# Designing a minibinder for a Pallidibacillus glutaredoxin

The surface this binder covers is mostly helical, with exposed hydrophobic side chains bordered by polar and acidic ones. It belongs to the target, a glutaredoxin family protein from Pallidibacillus.

Target sequence: MVELILYAREGCHLCEEAELQLKVLQTSFPFNVKQIDIETDDQLNLKYGLSIPVIEYKGQVIQEGKIDTGKLILILQKIMEDNGCTI

Starting binder, 65 residues: GLPSLREQVEMYEEAVEEQAERARESGSARDFAILAILINALLEVRDALEAEEAAEEEEEEEEGQ

In silico complex, binder last:
Amino acid sequence: MVELILYAREGCHLCEEAELQLKVLQTSFPFNVKQIDIETDDQLNLKYGLSIPVIEYKGQVIQEGKIDTGKLILILQKIMEDNGCTI
Amino acid sequence: GLPSLREQVEMYEEAVEEQAERARESGSARDFAILAILINALLEVRDALEAEEAAEEEEEEEEGQ
């Protein structure tokens, strides 16, 4: 129902951390993650290559770089409330 | 003895999974705050394990002398 987009690339340590954080948080919150490898698209690589990992919701970047777990949780709580999702 | 870094990672992975379920069930700010702390601890121990494994690889090459 709720979908987050994770822009990442192979060999990115911060991207691996973000992946772990999102996977754990999927236990707490009902959302899906679509992971996009920016190296498959030159325009994405130009746009996000210096900012990855980038977490996006409904076209808005909600966090980038080193993901702050506490802030991500607060944002997810707000997203769930706005979508009427039960936790 | 003291648990190895690999054992610590496994312990934190289990604790994180259990706390994520608890936070889902309670919905409480306190349970989510604890979850964030555990996730950060897991990331730190994973980094330490990676550093230990890299150092062990270097040490194995030097033992060939």

All structures and binding effects here are computed predictions, not laboratory measurements. Each variant mutates the running best binder, and its mutations carry forward only where stated.

## 1. V16A + E50A

True or false: V16A + E50A is predicted to bind less tightly than the starting design?

Result: False; predicted binding is far tighter, and both mutations carry forward.

On helix 1, A16 only grazes target V24, where valine packed. On helix 2, E50A removes a negative charge near target E16, plausibly easing repulsion. Binder E17 gains a hydrogen bond to target T27, and binder I39 reaches target L25. Neither mutation can be credited alone.

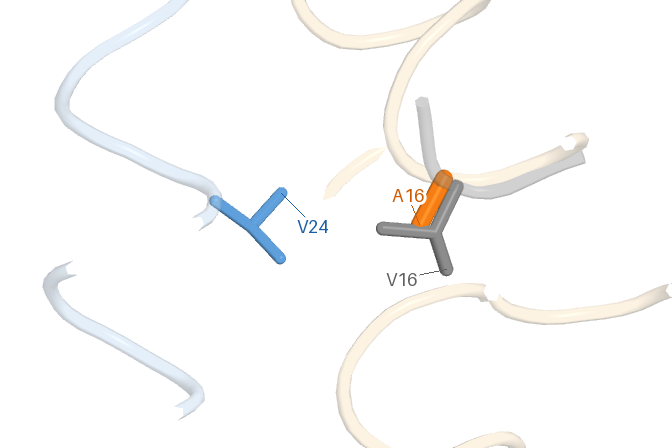
V16A beside target V24, with the old side chain gray, the new orange and target residues blue. These views use one predicted model apiece and draw its polar contacts as dashes; the description keeps to bonds found in a majority of the models.

## 2. E21K + A23V

Could you say whether E21K + A23V favors predicted binding?

Result: No, it is strongly unfavorable.

These helix 1 positions previously brushed target T27 and S28, respectively. The variant cannot be placed reliably, leaving the cause uncertain.

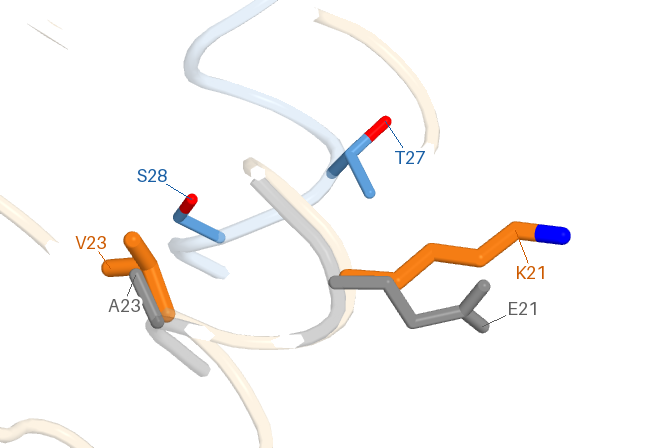
E21K + A23V overlaid on the earlier pose, near target T27 and S28.

## 3. F32L + V45A

What is the predicted binding consequence of F32L + V45A?

Result: Decline, and a large one.

On helix 2, L32 retains target F29 and I73 but trades S28 for Q77, while binder L43 loses target L20. Position 45 has no lasting contact either way, suggesting that the missing aromatic ring matters.

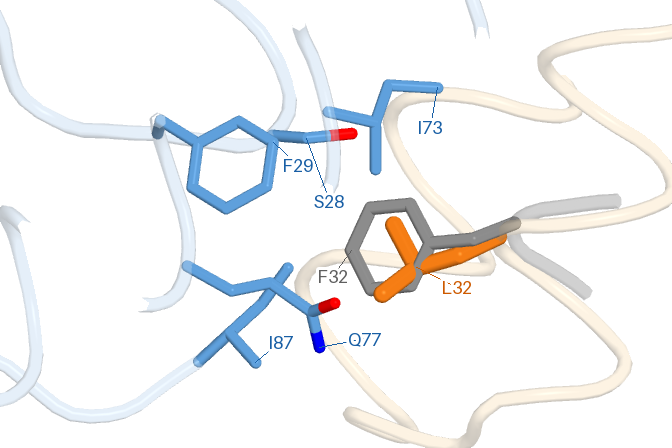
F32L among target S28, F29, I73 and Q77.

## 4. F32L + L35F

Any predicted binding benefit from F32L + L35F?

Result: None; it is a major liability.

The ring against target S28, F29 and I73 disappears, while binder position 35 grows beside target V24, L25 and S28. No dependable binding arrangement emerges.

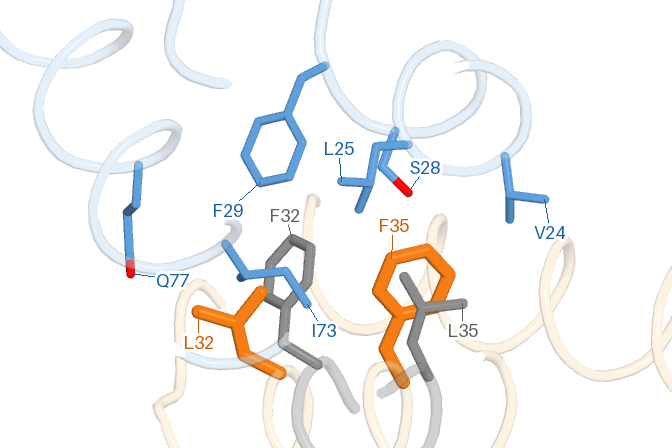
F32L + L35F near target V24, L25, S28, F29 and I73.

## 5. F32Y + I39N

True or false: F32Y + I39N weakens predicted binding?

Result: True, greatly.

The binder's placement becomes uncertain. Tyrosine adds a hydroxyl to the ring beside target F29. Polar asparagine replaces an isoleucine nestled against target Q21, V24, L25 and T69, probably a poor match for that partly hydrophobic patch.

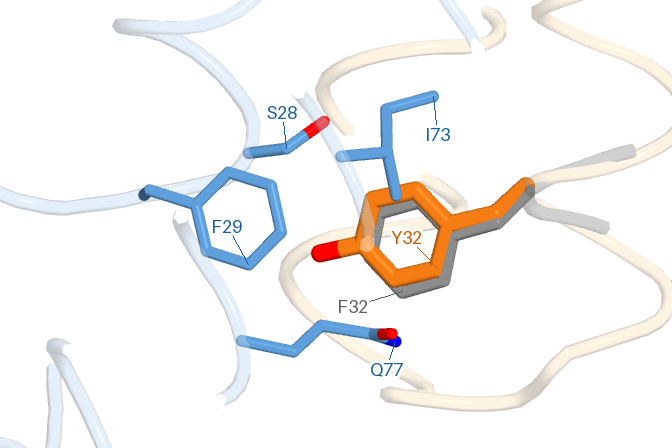
F32Y overlaid on the earlier pose, near target S28, F29 and I73.

## 6. E7R + A15R

Is E7R + A15R expected to favor binding?

Result: Yes, it is favorable, and both mutations join the running best.

Neither helix 1 position steadily touches the target before or after, so contacts do not explain the gain. Making this acidic binder less negative might help.

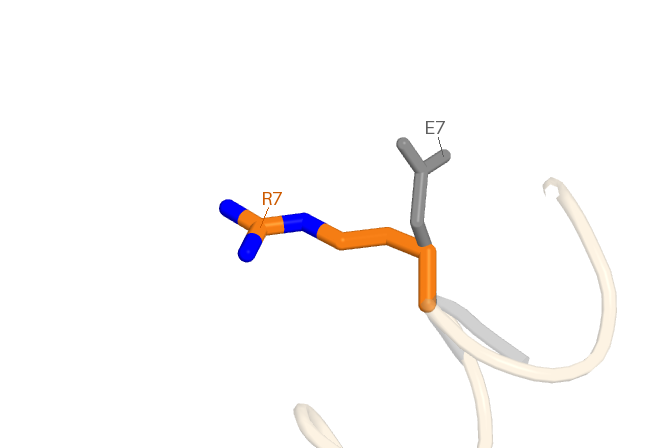
E7R, with no target residue close enough to draw.

## 7. N40L + L42F

Which word describes the modelled binding effect of N40L + L42F?

Result: Decline, a steep one.

On helix 2, leucine cannot keep N40's hydrogen bond to target T69, and binder A36 also loses that threonine. F42 still meets target L20, so the losses at T69 may be responsible.

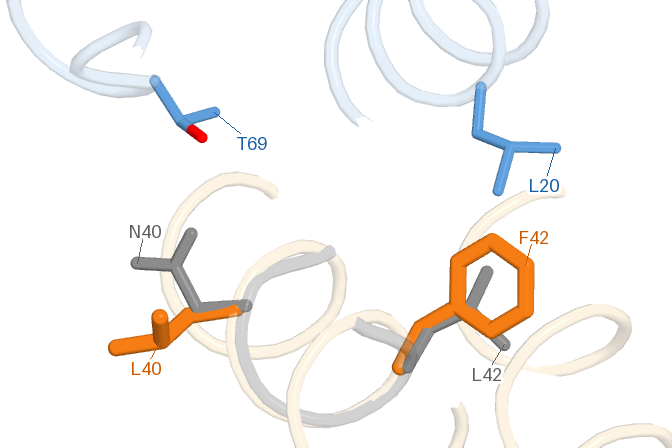
N40L + L42F with target T69 and L20.

## 8. E17R + D47N

Any computed binding benefit from E17R + D47N?

Result: No real benefit, no harm.

Binder R17 loses the hydrogen bond to target T27. On helix 2, N47 keeps the bond to target H13 and replaces a like-charge encounter with target E17 with another hydrogen bond. The effects may cancel.

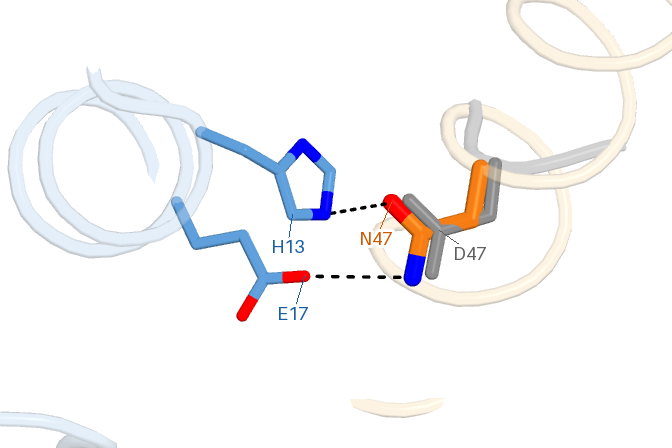
D47N beside target H13 and E17.

## 9. E25R + D47S

True or false: E25R + D47S loosens predicted binding?

Result: False; it is roughly equal.

Binder S47 gives up both the hydrogen bond to target H13 and the negative charge near target E17, possibly an even trade. Position 25, on helix 1, remains without steady contact.

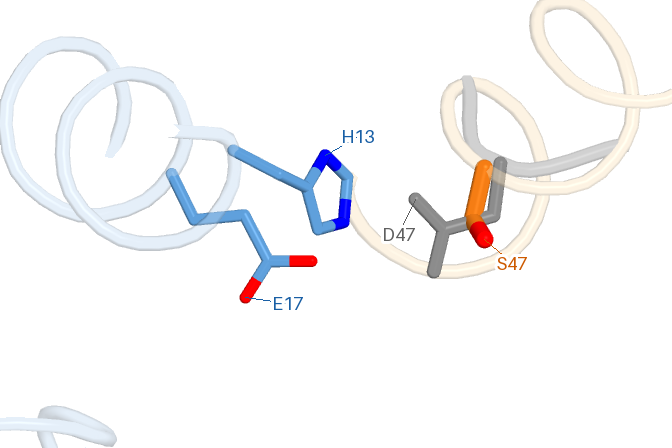
D47S beside target H13 and E17.

## 10. N40F + L43S

Would you expect N40F + L43S to favor binding?

Result: No, the prediction is unfavorable.

Binder F40 forfeits the hydrogen bond to target T69. Small, polar S43 only skims target E17 and L20, where leucine covered both and Q21. Binder I39 also loses target Q21. Thinner packing probably contributes.

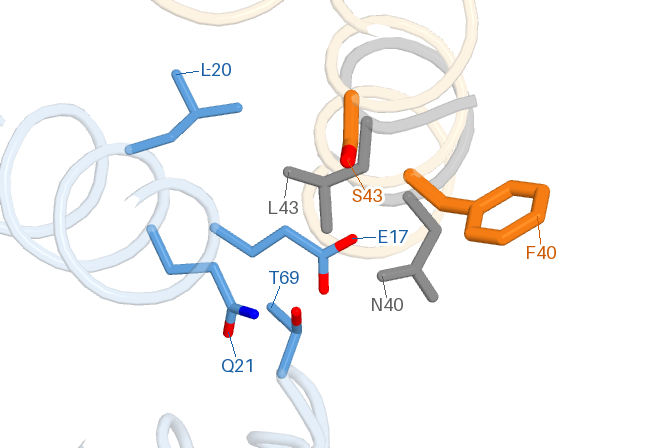
N40F + L43S with target E17, L20, Q21 and T69.

## 11. A20I + R24H

What does A20I + R24H do to predicted binding?

Result: Decline, by a wide margin.

On helix 1, A20 lay against target T27 with a backbone hydrogen bond to target S28, which binder R24 also touched. Isoleucine may obstruct this close approach, though the variant's placement is unreliable.

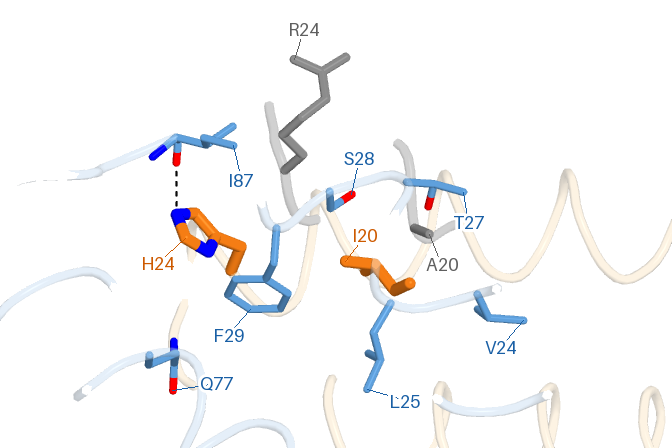
A20I + R24H near target V24, T27, S28 and F29.

## 12. E18D + E52Q

Any predicted binding gain from E18D + E52Q?

Result: Essentially no gain and no loss.

Shortening a helix 1 acid and neutralizing a helix 2 acid creates no lasting target contact and removes none.

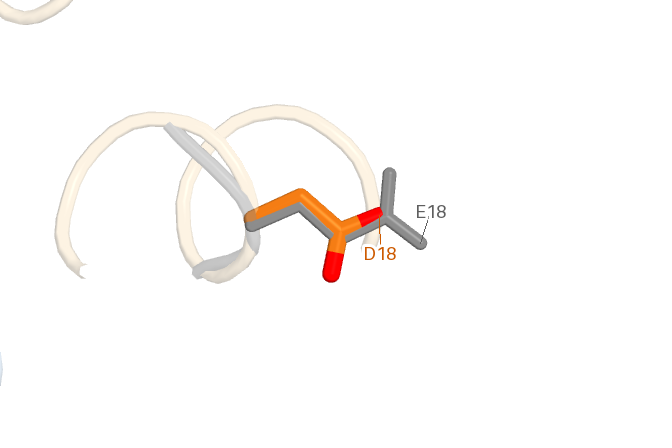
E18D, with no target residue within drawing range.

## 13. L35I + R46N

True or false: L35I + R46N is predicted to bind less tightly than the running best?

Result: True, far less tightly.

Binder I35 adds a faint touch on target I73, and N46 still meets target L20. Elsewhere, hydrogen bonds to target T27 and T69 vanish, and binder F32 leaves target S28. New packing on target V24 and a salt bridge from binder E13 to target K23 apparently cannot compensate.

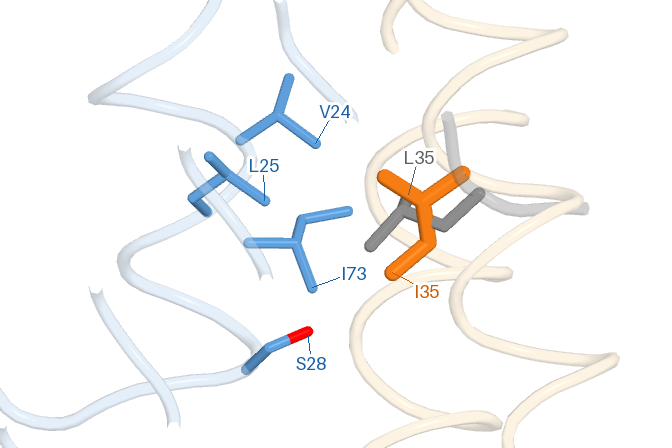
L35I among target V24, L25, S28 and I73.

## 14. A23K + L42V

Is A23K + L42V a favorable change for modelled binding?

Result: No, it is highly unfavorable.

Lysine adds bulk and charge beside target S28, while valine shortens the side chain that rested on target L20. Either could hurt, and no trustworthy complex is predicted.

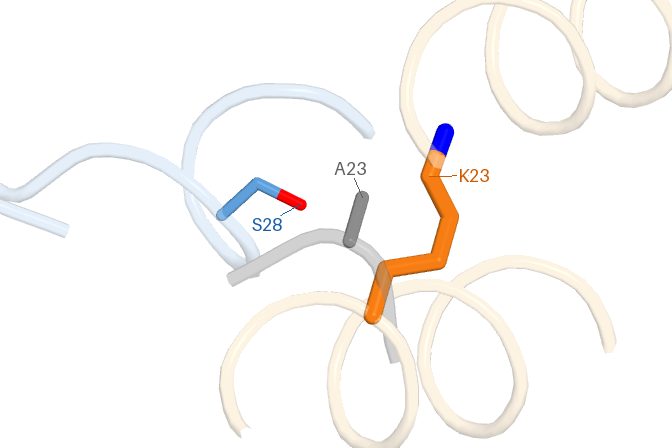
A23K beside target S28.

## 15. E21H + L35A

What verdict sums up predicted binding after E21H + L35A?

Result: Decline, a severe one.

Binder H21 only grazes target T27, where E21 packs in the running best, and A35 loses leucine's light contacts. Binder E17 exchanges its hydrogen bond to target T27 for packing on V24, and binder E13 pairs with target K23, suggesting that helix 1 shifts.

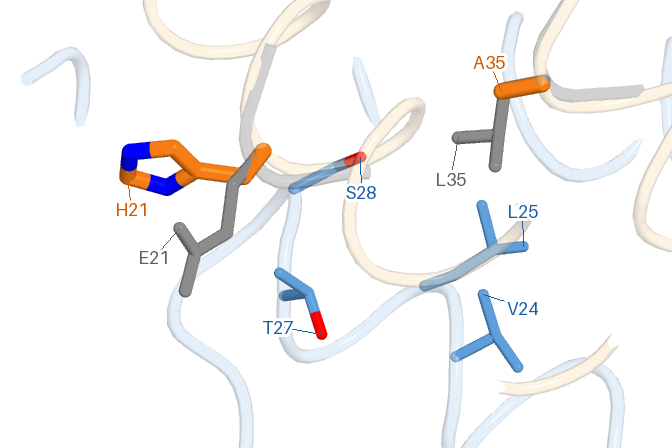
E21H + L35A near target V24, L25, T27 and S28.

## 16. F32Y + D47Q

Any expected binding benefit from F32Y + D47Q?

Result: No appreciable benefit or harm.

Binder Y32 preserves the ring's contacts with target S28, F29 and I73, which points to I39N as the likelier problem in variant 5. Uncharged Q47 rests against target H13 instead of hydrogen bonding to it.

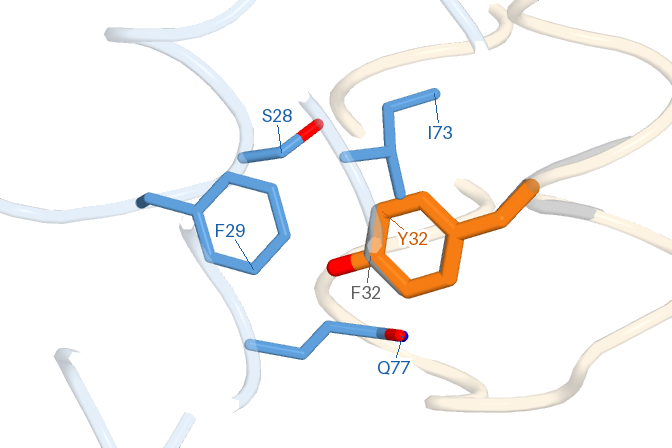
F32Y among target S28, F29, I73 and Q77.

## 17. A16S + A23L

True or false: A16S + A23L reduces predicted affinity?

Result: True, sharply.

Binder S16 brushes target V24 as alanine did. Larger L23 now presses on target S28, while binder F32 trades that serine for target L74. Leucine may be displacing the ring.

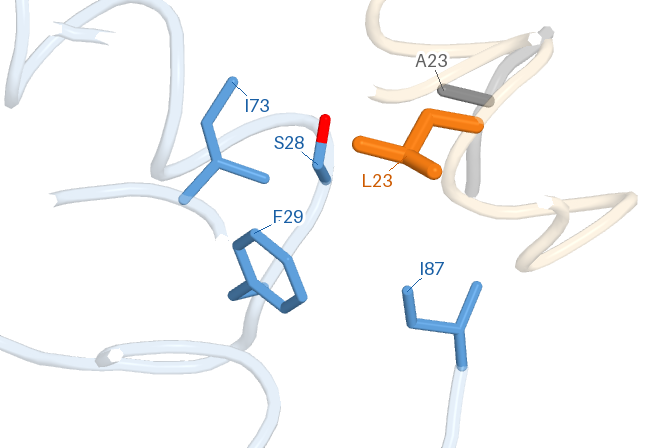
A23L near target S28, F29, I73 and I87.

## 18. F32Y + R46M

Could you say whether F32Y + R46M helps predicted binding?

Result: It is about neutral.

Binder Y32 keeps the ring's contacts, and M46 retains target L20 while adding E16 and E17. Helix 1 gains contacts with target L20, K23 and V24, perhaps offsetting packing lost by binder A36, I39 and L43.

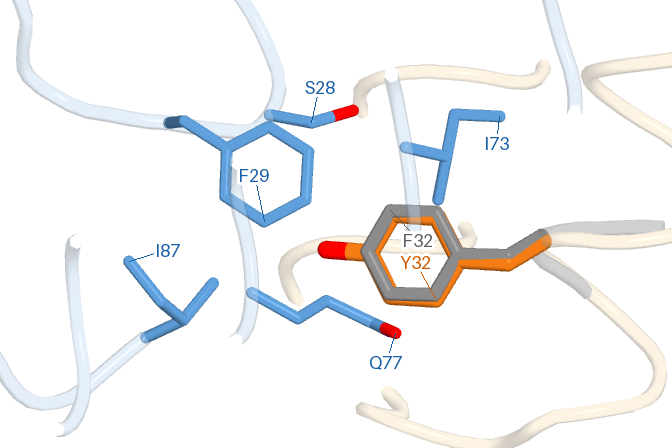
F32Y with target S28, F29, I73, Q77 and I87.

## The overall best design

The best design carries E7R + A15R + V16A + E50A and is predicted to bind far better than the start, with a confidently modelled interface.

Final sequence: GLPSLRRQVEMYEERAEEQAERARESGSARDFAILAILINALLEVRDALAAEEAAEEEEEEEEGQ

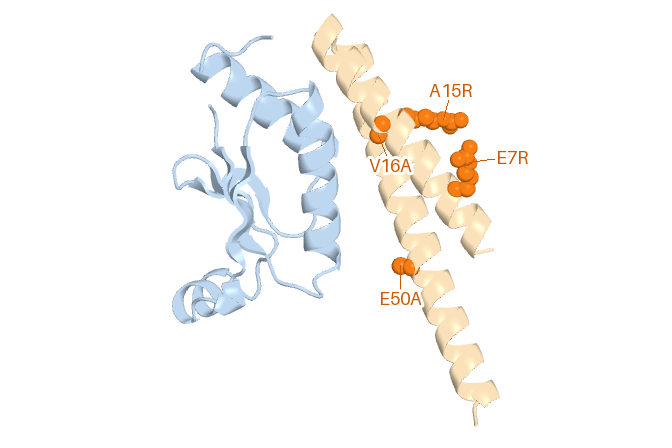
The final complex, with the target pale blue, the binder pale orange and mutated side chains as orange spheres.

## What this target wants

Because mutations came in pairs, preferences at single positions are inferences. On binder helix 2, the predictions favor an aromatic ring at 32 against target S28, F29 and I73, hydrophobic I39, L42 and L43 along target L20 to L25, and N40 hydrogen bonding to target T69. Binder position 46 accepts a long arginine or methionine, and 47 tolerates several polar side chains.

On helix 1, they favor small alanines at 16, 20 and 23, with binder E17 and E21 meeting target T27 and binder R24 meeting S28. Both improvements reduce the binder's negative charge, one of them near target E16, although other reductions bring no gain.

The predictions argue against bulk at binder positions 20 and 23, leucine at 32, replacing L35, hydrophobic residues at 40, and small polar residues at 39 or 43.